# Fitting a nanobody to the strands of ribosomal protein uS17

An arginine sits on one of the β-strands of the small ribosomal subunit protein uS17 from Planctomycetota, offering a binder a positive charge, hydrogen bond donors and a long flank to lean against. It shares the site with isoleucines, glutamates and an asparagine.

The target sequence: MSHLSEINVPEKAPRRIGIVESDARDMTRKVVINYSVKHPKYGKYIRRRTVLQVHDAKNESHNGDRVEVAECRPISKTKSWVLTRVVEKAVGSE

The starting nanobody: QVQLVESGGGLVQAEGSLRLSCLVSGDISYYNYLGWYRQAPGKQREFVARISVYGSTYYADSVRGRFTISKDNSKKTLYLQMGSLQPEDTAVYYCRLIGSESYWGQGTQVTVSS

Computed backbone of the complex, before any changes:
Amino acid sequence: MSHLSEINVPEKAPRRIGIVESDARDMTRKVVINYSVKHPKYGKYIRRRTVLQVHDAKNESHNGDRVEVAECRPISKTKSWVLTRVVEKAVGSE
Amino acid sequence: QVQLVESGGGLVQAEGSLRLSCLVSGDISYYNYLGWYRQAPGKQREFVARISVYGSTYYADSVRGRFTISKDNSKKTLYLQMGSLQPEDTAVYYCRLIGSESYWGQGTQVTVSS
């Protein structure tokens, strides 16, 4: 089992809201963030999609959940985010 | 500022069918999920169905096999085909866009008479 069951998150660590799109891996979640940025030259909004690998030490988030994640020191090569809370569970009947 | 407009609700007899539509003013392909929820009088809002951006669907147990969610990205429209309707399906039905931000429609009334 992972020795990273608890991770200290600095108060000022960047935090994001996203949707869990995969919970197949133990203690790891694929979280997707959709957002818009203003084009620096033309002012038009451009839509972006970011995929994060998120550490969920307690396996408390599941596919479809809206979650808050925070940036942390890298846990592995591709995992530098940690689940801080489940904002909203995907369904009440699951 | 995304607007969601539901339509297709109404009064229907038990065992009847309805098709709900939800027209979205923005691009629906950027949201992780689109979904339908319902709220019966005196009850909390409950999940009915959702569809991912890639077309994967999921249903509440109470509607599985009777309802079908679908979408048309080019028409910016989410659908709910409701079959074998029963009086307990009576509710206000809401469409929802689900992502980093979440948006709700104003709802459409579905009433199933016995």

A script made each design by mutating the parent, the best design so far. Every structure here was computed, and each mutation's effect was inferred from a prediction of the interface, with nothing measured. Numbering runs sequentially along each chain, and residues belong to the nanobody unless marked as the target's.

## The three loops across the strands

The first design changed E to G at position 101, in CDR3, where the glutamate only grazed that arginine, target R66. It was predicted to bind more weakly, and the nanobody could not be placed reliably. Glycine may have loosened the loop or removed a mild electrostatic attraction.

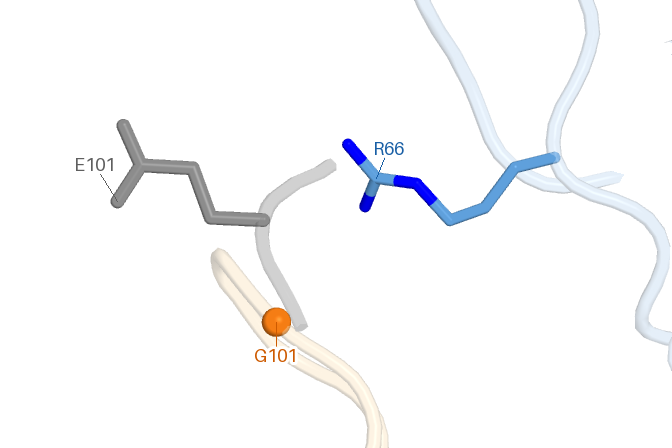
E to G at position 101 beside target R66, with the old side chain gray, the new one orange and target residues blue. In every panel, a dashed line is a polar contact in that particular model; the text follows the consensus of the predictions, so the two can differ.

Next came R to V at position 50, Y to F at position 58 and G to D at position 99. In CDR2, R50 had formed a salt bridge with target E94 and Y58 had rested against it, while the G99 backbone hydrogen-bonded to target R66. The design ranked lower, with an uncertain binding mode. Losing the charge pair was one possible cause.

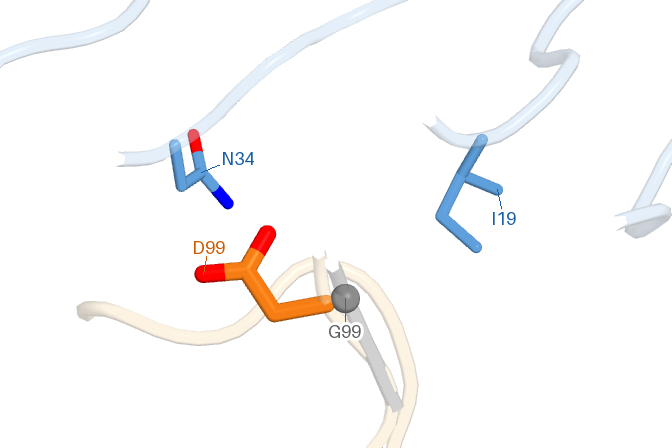
G to D at position 99, overlaid on the parent's pose, with target I19 and N34.

In CDR1, N to G at position 32 was paired with Y to A at position 33. Both old side chains lay against target I19; N32 also hydrogen-bonded to target E21 and N34, and Y33 touched target G64. The pair was expected to reduce affinity. No dependable pose emerged, plausibly because polar contacts and hydrophobic cover went together.

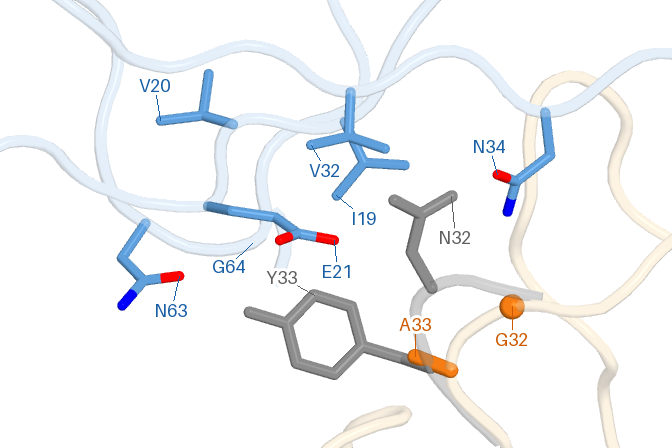
N to G at position 32 and Y to A at position 33, overlaid on the parent's pose near target I19, E21, N34 and G64.

The following design combined Y to E at position 54 with S to T at position 102. Y54, in CDR2, had hydrogen-bonded to target R49, and S102, in CDR3, had brushed target R66. It ranked higher and became the parent. The contacts did not explain why: T102 stayed peripheral, and E54 lay near the like charge of target E21.

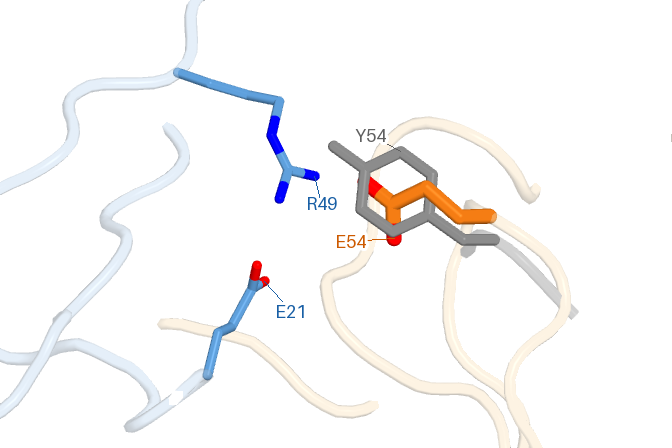
Y to E at position 54, with target E21 and R49.

Y to S at position 30, Y to K at position 33 and G to A at position 99 came together. Y30 had lain along target N34, Y35 and R47, Y33 against target I19 and G64, and the G99 backbone had bonded to target R66. Predicted binding was far weaker, with no clear placement. Lysine may have been a poor neighbor for an isoleucine, though any of the mutations could have contributed.

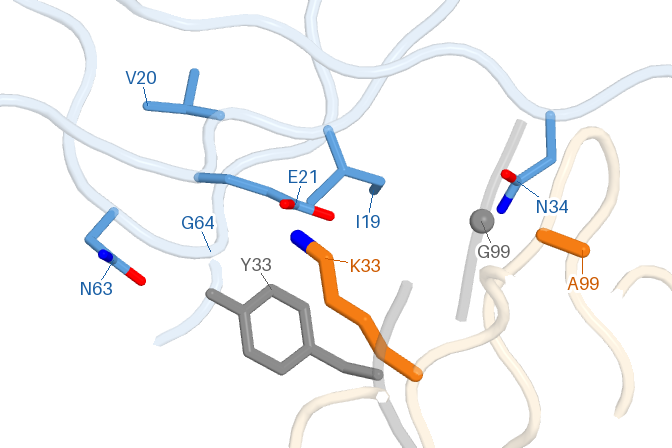
Y to K at position 33 and G to A at position 99, overlaid on the parent's pose near target I19, E21 and G64.

## CDR3 and its neighbors around target I17, I19 and R66

Another design made R to K at position 50, I to L at position 98 and S to T at position 100. In the parent, R50 only skimmed target A90 and V91, I98 leaned on target R66, and S100 hydrogen-bonded to target R66 and the target I17 backbone. It was predicted to bind more tightly, and all three mutations were carried forward.

The pose shifted. K50 formed a salt bridge with target E94, L98 settled on target I19, and framework Y37 met target V91. T100 kept serine's hydrogen bonds and also pressed against target I17, as its extra methyl group would allow. Better cover of these hydrophobic residues probably helped, although no mutation was tested alone.

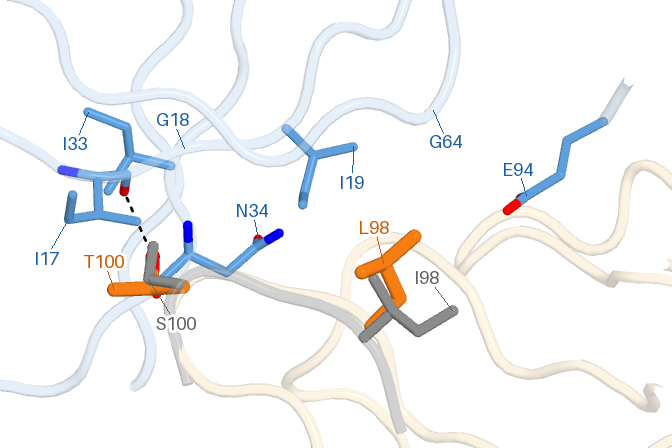
S to T at position 100 and I to L at position 98, with target I17, I19 and nearby residues.

K to R at position 50, T to Y at position 100 and T to S at position 102 followed. K50 had paired with target E94, T100 had engaged target I17 and R66, and T102 had lightly touched target R66 and E88. The design ranked far lower. R50 kept the salt bridge and S102 bonded to target E88, but Y100 lost the hydrogen bond to the target I17 backbone, which likely called for a hydroxyl on a short side chain.

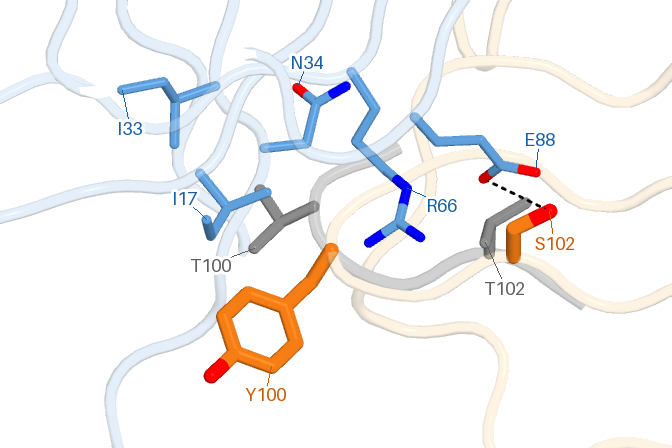
T to Y at position 100 and T to S at position 102, with target I17, R66 and E88.

On its own, T to Y at position 102 replaced a residue at the fringe of target R66 and E88. It was expected to reduce affinity sharply. The pose became uncertain, suggesting little room for a ring there.

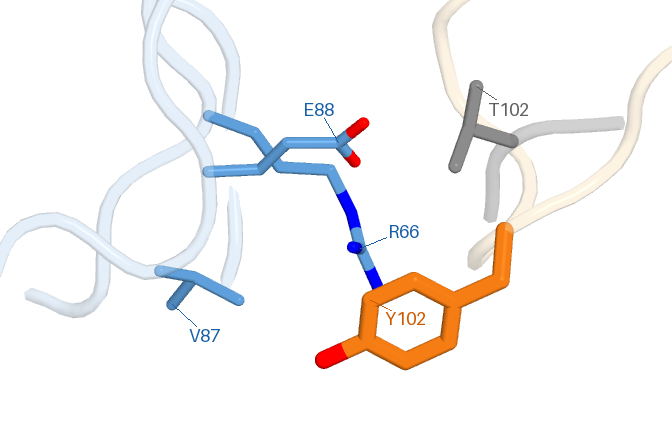
T to Y at position 102, overlaid on the parent's pose, with target R66, V87 and E88.

S to D at position 29 accompanied G to F at position 99. S29 had hydrogen-bonded to target R47, while G99 now made only glancing contact with target I19 and R66. This design was predicted to bind much more weakly and had no reliable pose. Phenylalanine may have crowded CDR3, though the aspartate's share was unknown.

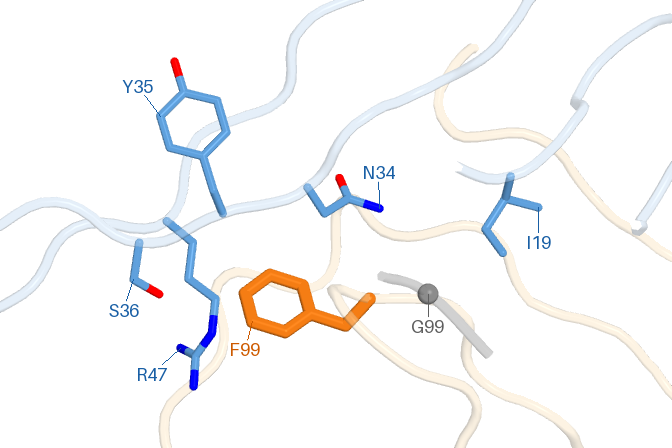
G to F at position 99, with target I19, N34 and other site residues.

Then came E to L at position 54 and T to P at position 100. In this parent E54 formed a salt bridge with target R49, and T100 engaged target I17 and R66. The pair ranked far lower. L54 found no consistent partner, and P100 kept only the backbone bond to target R66, so both losses probably mattered.

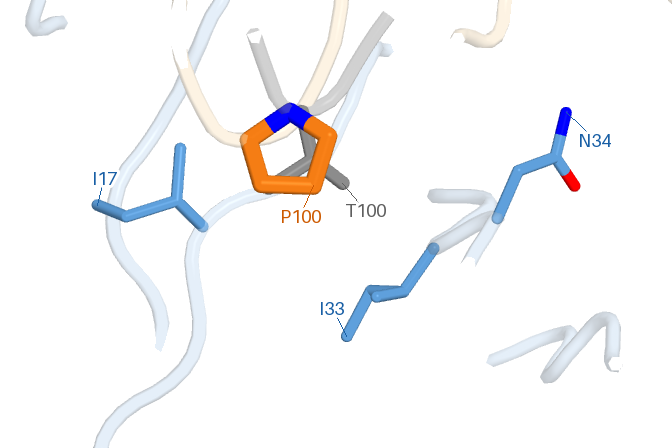
T to P at position 100, with target I17, I33 and N34.

G to R at position 99 changed only the glycine skirting target I19 and R66. Predicted binding was far weaker, and the nanobody's placement was unresolved. Bulk, repulsion from target R66 or the loss of a backbone shape that favors glycine could each explain this.

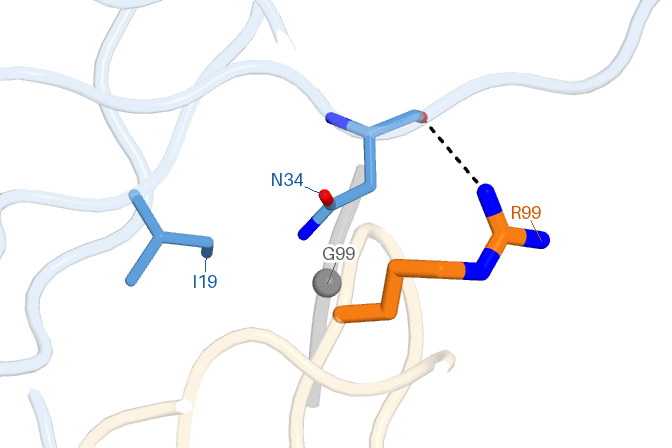
G to R at position 99, with target I19 and N34.

The next design carried S to G at position 29, Y to M at position 30 and G to D at position 99. S29 had bonded to target R47, Y30 had covered target Y35, S36 and R47, and G99 had bordered target I19 and R66. It ranked far lower, without a trustworthy pose. That fitted a need for glycine at 99, although the CDR1 mutations clouded the inference.

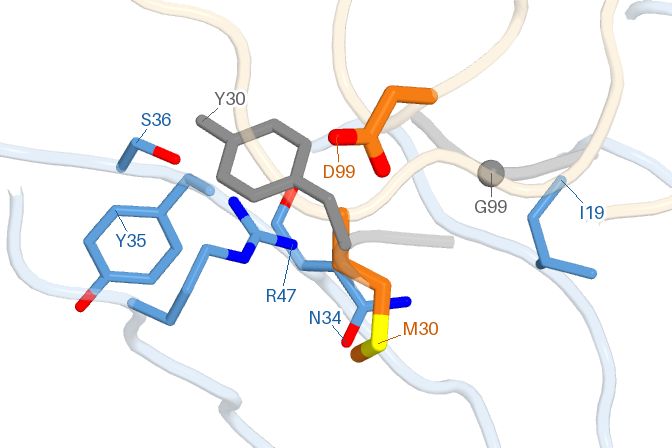
Y to M at position 30 and G to D at position 99, with target I19, Y35, S36 and R47.

## Around the target's glutamates

Y to E at position 33 was joined by L to I at position 98. Both old residues rested on target I19, and Y33 also on target E21. The mutations were expected to reduce affinity greatly, and no clear binding mode appeared. A carboxylate beside a glutamate and an isoleucine was a plausible mismatch.

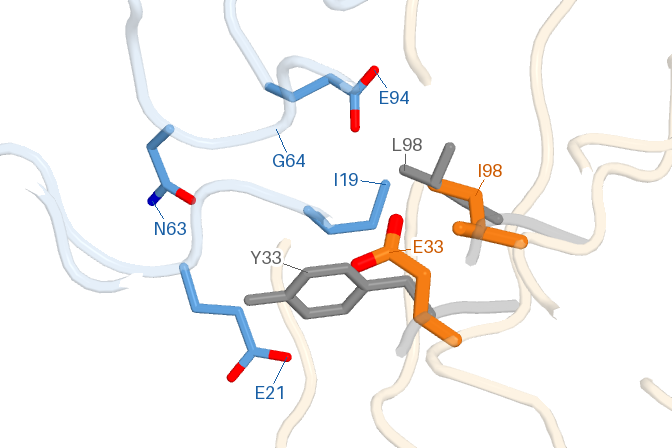
Y to E at position 33 and L to I at position 98, overlaid on the parent's pose near target I19 and E21.

N to L at position 32 came with K to R at position 50. N32 had touched target I19 and hydrogen-bonded to target E21, N34 and the V32 backbone; K50 had paired with target E94. The design was predicted to bind far more weakly. In a shifted pose, L32 lay against target I19 and V32, and R50 turned to target N63. Leucine roughly matches asparagine in size, so the missing polar contacts were a likely cost.

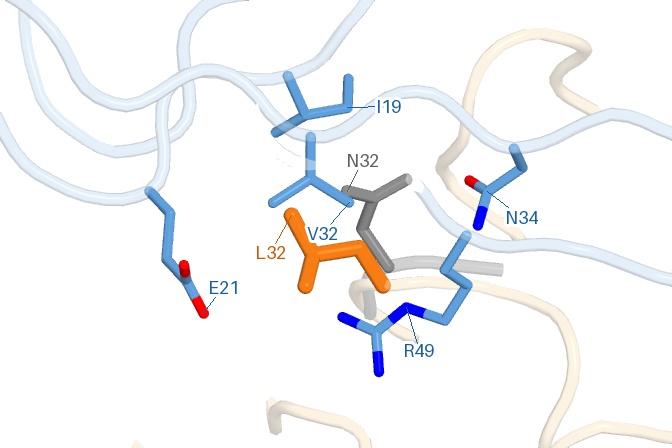
N to L at position 32, with target I19, E21, V32 and N34.

Another combination was E to D at position 54, R to H at position 96 and T to D at position 100. E54 had formed a salt bridge with target R49, R96 had done so with target E88 and E94, and T100 had held target I17 and R66. It ranked lower. D54 and H96 lacked stable contacts, perhaps through shorter reach and histidine's weaker charge, and D100 let go of target I17.

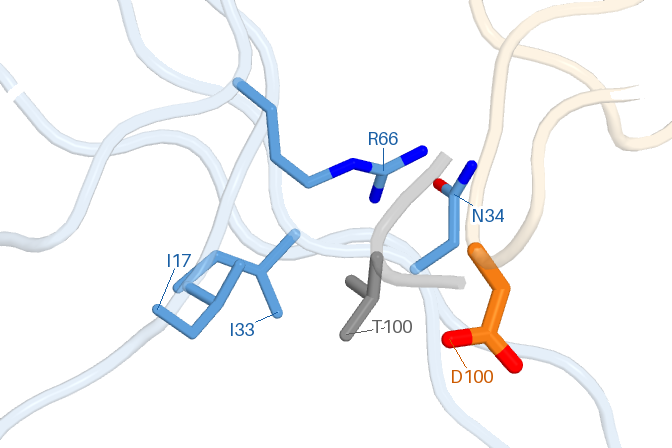
T to D at position 100, with target I17, I33, N34 and R66.

## CDR3 and CDR1 from target I19 to S36

G to I at position 99 put a hydrophobic side chain where glycine had scarcely met target I19 and R66. The design ranked far lower and could not be docked with confidence. Since isoleucine fared like arginine, space or backbone shape seemed more important than charge.

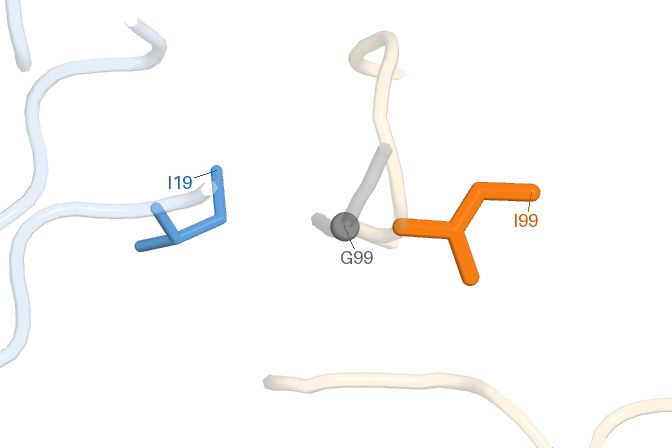
G to I at position 99, overlaid on the parent's pose, with target I19.

Y to N at position 30, K to R at position 50 and T to S at position 100 were tried together. Y30 had covered target Y35, S36 and R47, K50 had paired with target E94, and T100 had held target I17 and R66. Predicted binding was weaker. N30 touched target Y35 and bonded to the target S36 backbone, and S100 kept threonine's contacts, but R50 had no regular partner. The lost salt bridge was a reasonable suspect.

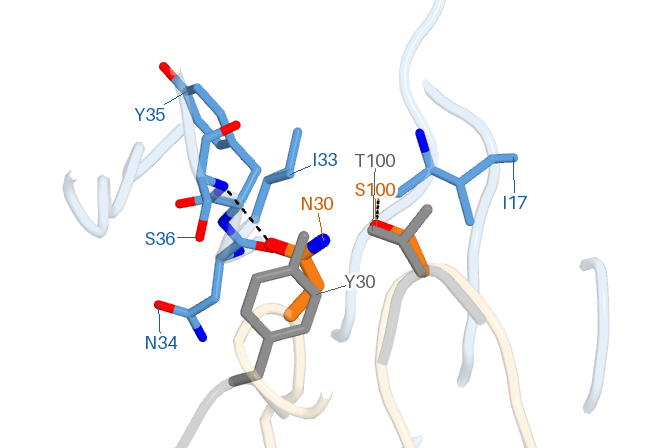
Y to N at position 30 and T to S at position 100, with the parent overlaid on the new pose near target I17, Y35 and S36.

Y to H at position 31 altered a residue in faint contact with target N34. The design ranked about the same, so the parent stayed. H31 made a backbone hydrogen bond to target N34 and S29 bonded to target S36, gains perhaps offset by lost packing from Y30 and Y33.

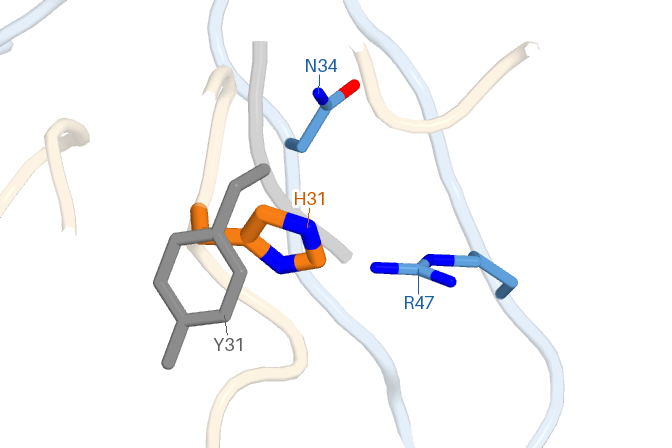
Y to H at position 31, with target N34 and R47.

Y to G at position 30 removed the ring lying against target Y35, S36 and R47. The mutation was expected to enhance affinity and was kept. G30 itself hardly met the target, but S29 now paired backbone to backbone with target S36, and the Y31 backbone bonded to target N34. Glycine probably let CDR1 lie closer along the strand.

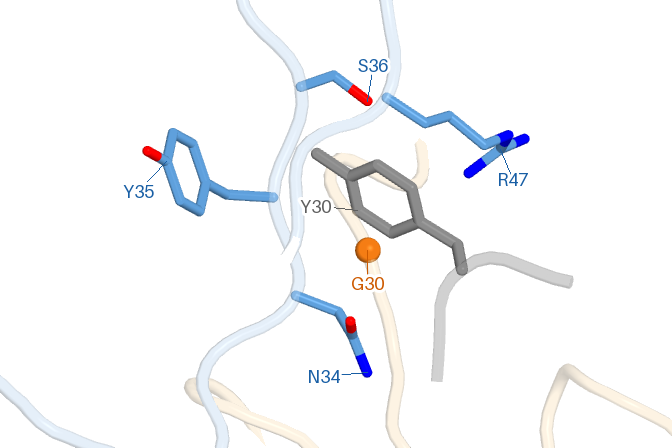
Y to G at position 30, with target N34, Y35, S36 and R47.

## The whole interface

That design was the best overall, ranking far higher than the start, with a confidently predicted interface. It carried the new residues G30, K50, E54, L98, T100 and T102.

Its sequence: QVQLVESGGGLVQAEGSLRLSCLVSGDISGYNYLGWYRQAPGKQREFVAKISVEGSTYYADSVRGRFTISKDNSKKTLYLQMGSLQPEDTAVYYCRLLGTETYWGQGTQVTVSS

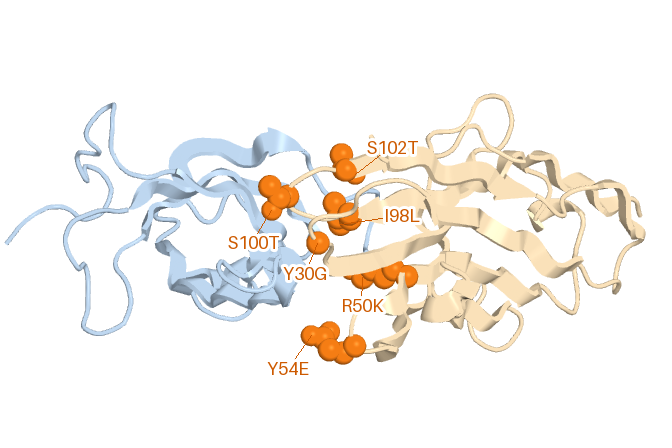
The final complex, with the target pale blue, the nanobody pale orange and side chains that differ from the start as orange spheres.

The predictions favored a compact CDR3 over the target's isoleucines: leucine at 98 against target I19, glycine at 99, and a small hydroxyl-bearing residue at 100 to reach the target I17 backbone. In CDR1 they favored glycine at 30, with its neighbors' backbones bonded to target N34 and S36, and asparagine at 32 to hydrogen-bond with target E21 and V32.

Around this center they favored complementary charges: K50 with target E94, E54 with target R49, and R96 with target E88 and E94. Framework Y37 and W104 covered target V91. Many of these preferences came from combined mutations, so their separate weights remained uncertain.

The predictions argued most directly against a large side chain at 99, tyrosine at 102 and glycine at 101. Less directly, they disfavored a charge at 33, shortened salt-bridge partners, and any residue at 32 or 100 that gave up the hydrogen bonds to the target's strands.